The target is a DUF503 domain-containing protein from Tissierellia, possibly a single domain of it: MRVIAVNIIFRLYEVFSLKEKRSIKRKVIERIKNKFNISIAETGSMDSLTTLEISFSAVSNDYKHLDEIYQNVINFIESNFMLEIVDVQKEFL

The starting binder is a nanobody of 115 residues: QLQLVESGGGLVQAGGSMRLSCAASRNIVDLIVGWHRQAPGKQRELVAKIKGDKATYADSVKGRFTISRDNTKNTVYLQMNSLKVEDTAVYYCAAARKVFDPLYWGQGTQVTVSS

The predicted pose of the binder on its target:
Amino acid sequence: MRVIAVNIIFRLYEVFSLKEKRSIKRKVIERIKNKFNISIAETGSMDSLTTLEISFSAVSNDYKHLDEIYQNVINFIESNFMLEIVDVQKEFL
Amino acid sequence: QLQLVESGGGLVQAGGSMRLSCAASRNIVDLIVGWHRQAPGKQRELVAKIKGDKATYADSVKGRFTISRDNTKNTVYLQMNSLKVEDTAVYYCAAARKVFDPLYWGQGTQVTVSS
Repeated sequence: MRVIAVNIIFRLYEVFSLKEKRSIKRKVIERIKNKFNISIAETGSMDSLTTLEISFSAVSNDYKHLDEIYQNVINFIESNFMLEIVDVQKEFL
Repeated sequence: QLQLVESGGGLVQAGGSMRLSCAASRNIVDLIVGWHRQAPGKQRELVAKIKGDKATYADSVKGRFTISRDNTKNTVYLQMNSLKVEDTAVYYCAAARKVFDPLYWGQGTQVTVSS
């Protein structure tokens, strides 16, 4: 059993309330979850209006398959959202 | 429905400058417009975006690239200065109303920086 864990930090601009941030978070997570078989949630920076911190994980018996999932999720984000990624941390467990 | 057409790409020497244009088929006042690039063997990445008068940049291009818009011409520009070989990529214009909305894409324009 192999697991990948990924933490992604996005920079947000012109977000003036946590209600606005929650709407962005919900839409981003929903679109990613609908495309990929992964566990995904906001995992930090909950009170920040300038950052959105999202993590996801997946399980497989093959590190190459996990790396493909990782690359496909990042590619989906870059191709489907106008969001700036400022940091990505990846760990195999 | 919304069409984006990039222009201005080509071959340029390292240290040189180039300006890309993205012409939109409709009004862009309330849109976020961005430039993405895809280098050979790399994933597509956002390099700059503009909404209203606010521009943001990836760290790799900050201080060298400038995004601007002319709403009367429905056009967004990317001024690229101090170009490096690693800036070689296909550059794509993209637009959306909200950061989480599906993107409208242009066809891309090749930028090649030679040493």

The site on the target includes helical residues such as I24, K27, R31 and E78 to N80, strand residue R11, and loop residues Y13, E14 and F81 to E84. The nanobody meets it with all three CDR loops and part of its framework. Numbering is sequential along each chain and follows no antibody scheme.

All structures and binding effects here come from computation, not measurement. Each variant is made from, and compared with, the best design so far, called the baseline.

Should the variant with D to T at position 101 be considered a downgrade from the baseline? Yes, a predicted downgrade. In CDR3, D101 only grazes target R31 and N80, yet with threonine the binder cannot be placed reliably. Such light contacts do not explain the loss, though the aspartate may help shape the loop.

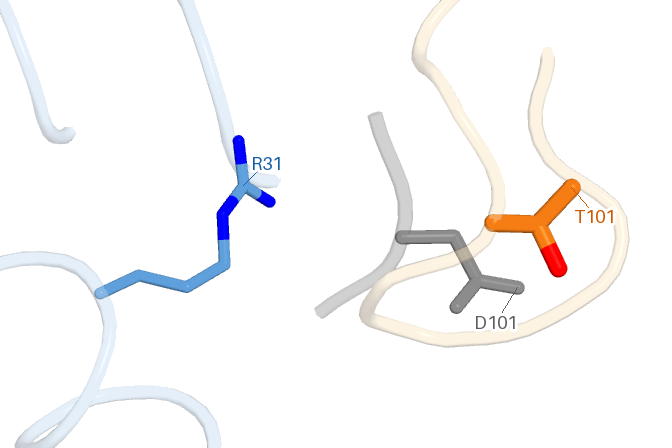
D to T at position 101, overlaid on the baseline pose, with the old side chain in gray, the new one in orange and target R31 in blue. Throughout, dashed lines are the polar contacts of just the one model drawn; the text goes by what most predictions agree on, which may be fewer bonds.

Is binding to the target enhanced by F to Y at position 100? Yes, predicted binding is enhanced. Both rings at this CDR3 position rest against target I24, K27 and F81, while the backbone hydrogen bonds to target R31. The added hydroxyl may suit a partly polar edge of this patch, but no new contact accounts for the gain. Y100 joins the baseline.

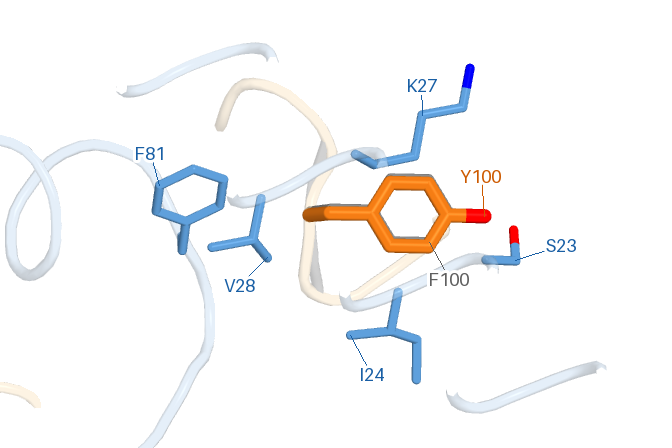
F to Y at position 100, with target S23, I24, K27, V28 and F81.

True or false: relative to the baseline, A to L at position 94 would favor binding. False; it is predicted to disfavor binding. A94, at the base of CDR3, scarcely reaches target M82, whereas leucine presses against it. The extra hydrophobic contact does not pay off, perhaps because the larger side chain crowds the methionine.

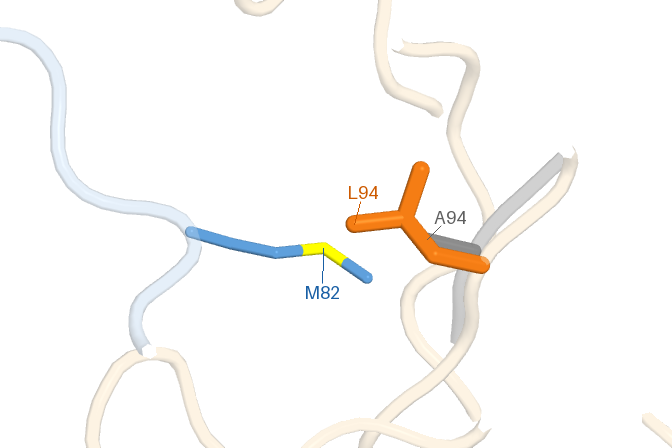
A to L at position 94, with target M82.

Is G to N at position 34 a gain, a loss or neutral for binding? A large predicted loss. G34 in CDR1 lies just within reach of target M82, and the asparagine variant has no dependable bound model. Glycine has no side chain, so it plausibly leaves room that the methionine needs.

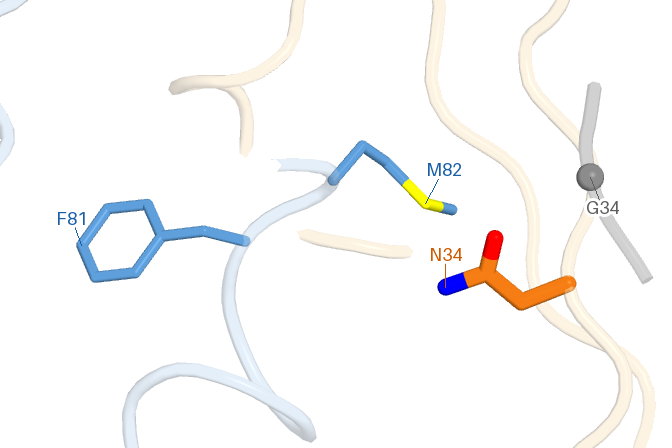
G to N at position 34, with target F81 and M82.

Is L to P at position 103 tolerated without loss of affinity? Yes, and predicted affinity even improves. L103 in CDR3 lies against target N80, F81 and M82. Proline keeps the N80 and M82 contacts, and binder K49 also stops packing against M82. A gain with less contact suggests that proline's restricted backbone steadies the loop in a useful shape. P103 is carried forward.

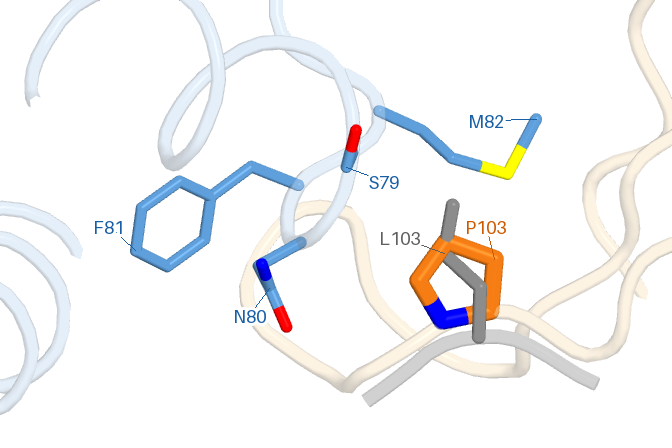
L to P at position 103, with target S79, N80, F81 and M82.

Does D to L at position 101 count as a downgrade from the baseline? Yes, a computed downgrade. The aspartate brushes target R31, N80 and F81, and leucine brushes only R31 and N80. Elsewhere, binder Q43 gains a hydrogen bond to target N75, while binder L46 loses its backbone bond to target E78. Removing a negative charge near the target's arginine may contribute to the loss.

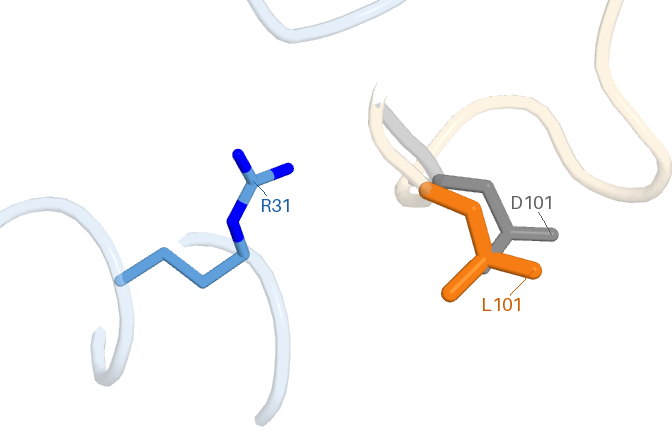
D to L at position 101, with target R31.

Does D to P at position 101 enhance binding? No, predicted binding is greatly diminished. The aspartate's light contacts with target R31, N80 and F81 give way to a complex that cannot be modelled with confidence. Proline removes both the charge and the backbone NH, and may force an unsuitable turn beside binder Y100. D101 stays.

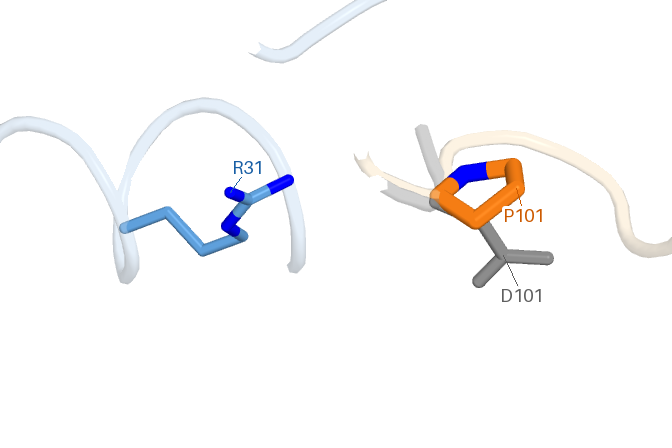
D to P at position 101, overlaid on the baseline pose, with target R31.

True or false: A to L at position 96 would favor binding over the baseline. False; it is expected to disfavor binding strongly. A96 in CDR3 already sits against target M82, and with leucine no convincing bound arrangement emerges. The likely reason is that a methyl group fits where a bulky branch cannot.

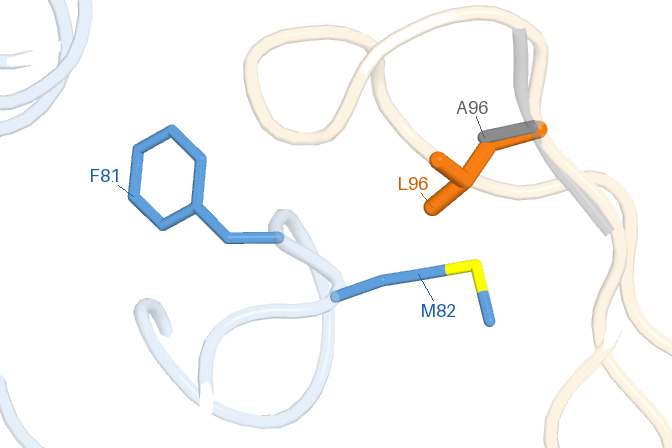
A to L at position 96, overlaid on the baseline pose, with target F81 and M82.

How would you label Y to A at position 57: gain, loss or neutral? Neutral, as modelled. Either residue at this CDR2 position only skims target E84, so the ring appears to add little to the interface. Binder A94 settles against target M82 without a clear benefit, and the baseline keeps Y57.

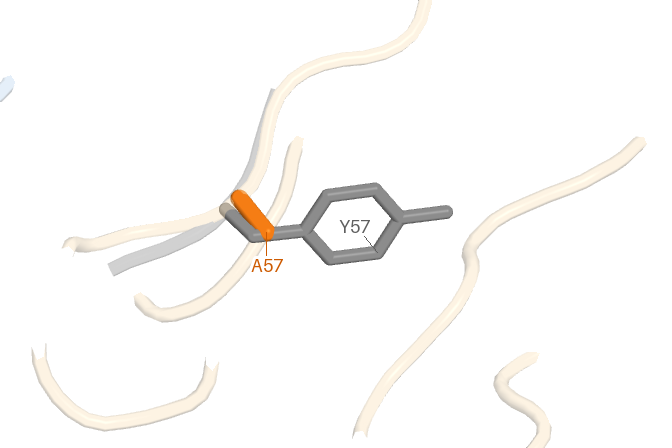
Y to A at position 57, with no target residue near enough to be drawn.

Is P to W at position 102 tolerated without loss of affinity? No, predicted affinity falls sharply. P102 in CDR3 leans on target R31, while the tryptophan variant has no trustworthy placement. The mutation adds a large ring and releases a backbone constraint, and either could upset the loop's fit.

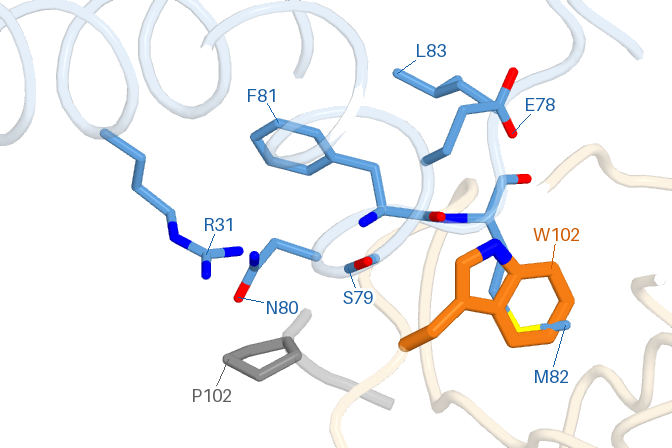
P to W at position 102, overlaid on the baseline pose, with target R31 and E78 to L83.

Should K to R at position 54 be considered a downgrade? No, it is predicted to be essentially a lateral move. Arginine keeps this CDR2 position in contact with target E14 and adds a salt bridge to it, while binder Q43 gains hydrogen bonds to target Q71 and N75. These polar links may earn little because they compete with water. K54 stays.

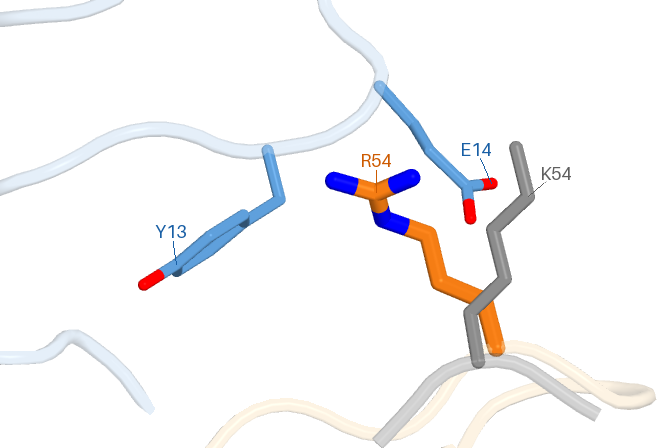
K to R at position 54, with target Y13 and E14.

Is binding enhanced by Y to L at position 100? No, computed binding is much diminished. Leucine retains the packing with target I24, K27 and F81 and the backbone bond to R31, and even reaches target L83. However, binder V99 loses contact with target I24, and binder P102 with target R31. A broad aromatic ring may both fill this patch better and position the neighboring loop residues.

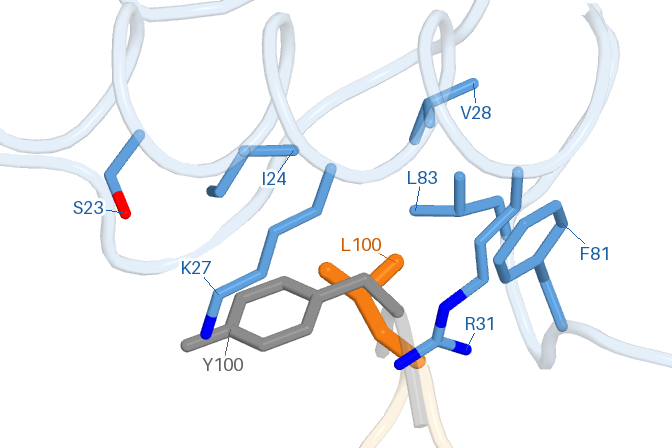
Y to L at position 100, with target residues including I24, K27, R31, F81 and L83.

True or false: relative to the baseline, T to H at position 56 would favor binding. True, according to the prediction. Both residues at this CDR2 position contact target Y13, but histidine's flat ring may match the tyrosine better. Binder Q43 also gains a hydrogen bond to target Q71, and binder A94 packs against target M82, so some of the benefit could be indirect. H56 enters the baseline.

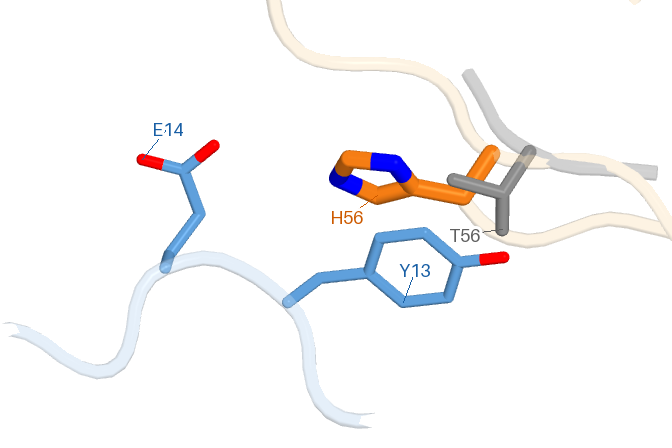
T to H at position 56, with target Y13 and E14.

Is P to V at position 103 a gain, a loss or neutral? A predicted loss. Valine keeps the contacts with target N80 and M82 and adds F81, while binder P102 comes away from target R31. Leucine and valine both reach F81 and both trail proline, which suggests that loop shape matters more here than added contact.

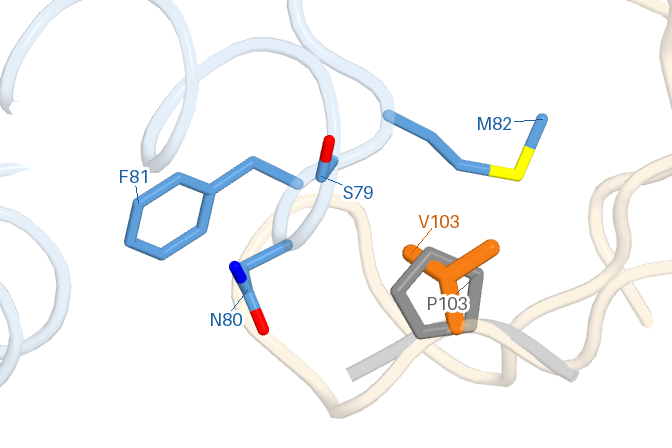
P to V at position 103, with target S79, N80, F81 and M82.

Can the binder take A to V at position 96 without losing affinity? No, modelled affinity drops. Valine still touches target M82, but the packing around that methionine shifts: binder H36 and K49 gain contact with it, while binder A94 and P103 lose theirs. Together with leucine's larger penalty, this points to a space sized for alanine.

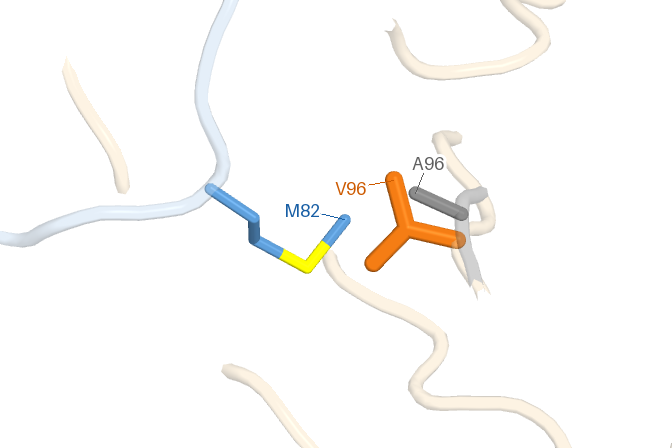
A to V at position 96, with target M82.

Is Y to K at position 57 a downgrade from the baseline? No, the prediction is essentially a lateral move. Tyrosine makes glancing contact with target R11, Y13 and E84, and lysine with just the latter two. Binder H36 gains a hydrogen bond to the backbone of target E78. As with alanine, the side chain seems to matter little, and Y57 remains.

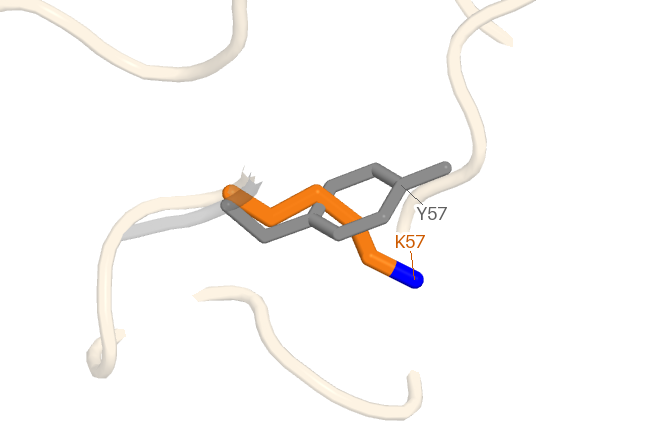
Y to K at position 57, with no target residue close enough to show.

Does K to M at position 49 enhance binding? Yes, predicted binding is enhanced. K49 in CDR2 lies against target Y13 and hydrogen bonds to the backbone of target M82, and methionine keeps only the Y13 contact. Binder H56 gains a hydrogen bond to target E14, the backbone of binder Y57 gains one to target Y13, and binder D59 is no longer close to the like-charged target E84. An uncharged side chain may be easier to bury beside the tyrosine, letting CDR2 settle. M49 is kept.

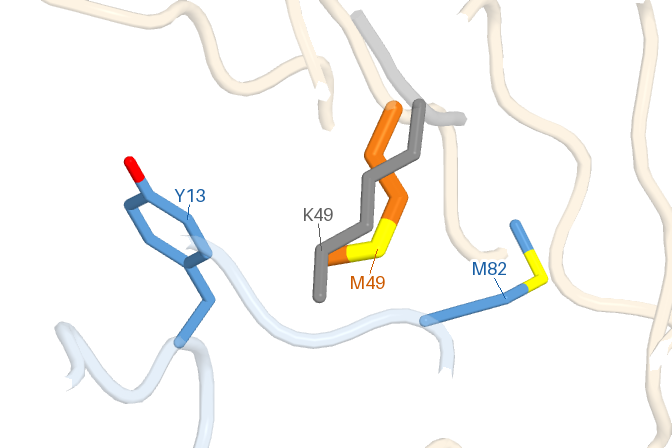
K to M at position 49, with target Y13 and M82.

True or false: H to N at position 56 would favor binding over the baseline. False; predicted binding is about the same. Asparagine stays against target Y13 but gives up histidine's packing and hydrogen bond with target E14. Neither those contacts nor a ring therefore seems essential, and a flat polar group beside Y13 may be enough. H56 stays.

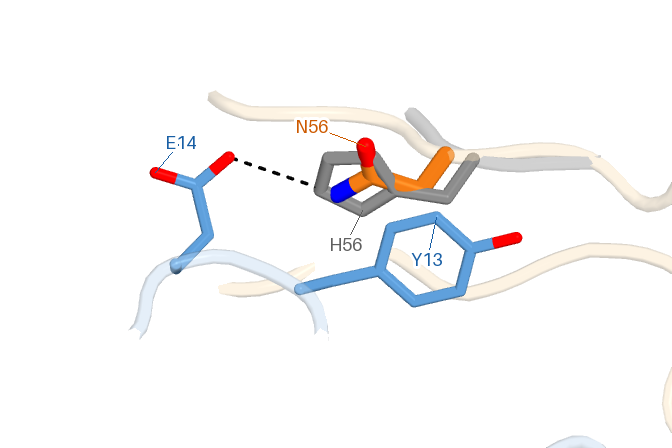
H to N at position 56, with target Y13 and E14.

The best design overall carries K to M at position 49, T to H at position 56, F to Y at position 100 and L to P at position 103. It is predicted to bind far better than the start, with a confidently modelled interface.

Its sequence is: QLQLVESGGGLVQAGGSMRLSCAASRNIVDLIVGWHRQAPGKQRELVAMIKGDKAHYADSVKGRFTISRDNTKNTVYLQMNSLKVEDTAVYYCAAARKVYDPPYWGQGTQVTVSS

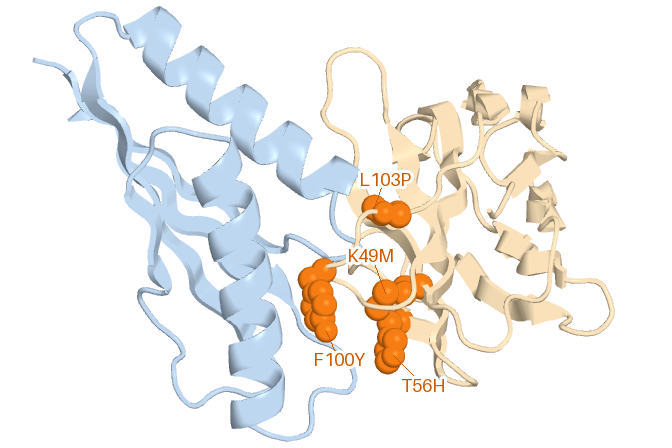
The whole final complex, with the target in pale blue, the binder in pale orange and the side chains that differ from the start as orange spheres.

Against this target, the predictions favor a binder that surrounds target M82 without crowding it. Binder I32, A94, A96, V99 and P103 supply the packing, and V99 adds a backbone hydrogen bond. Binder positions 34, 94 and 96 do best when kept small. The target patch of I24, K27 and F81 favors an aromatic ring at binder position 100, with tyrosine ahead of phenylalanine. Beside it, aspartate at 101 and prolines at 102 and 103 are preferred, probably for the shape they give CDR3.

Near target Y13, the predictions favor methionine over lysine at binder position 49, and histidine or asparagine at 56. Binder position 54 accepts lysine or arginine, and 57 tolerates quite different side chains. The changes to avoid are added bulk around target M82, loss of the ring at binder position 100, and replacement of binder D101 or the two prolines after it. An extra contact or salt bridge is not, by itself, a reason to expect tighter binding.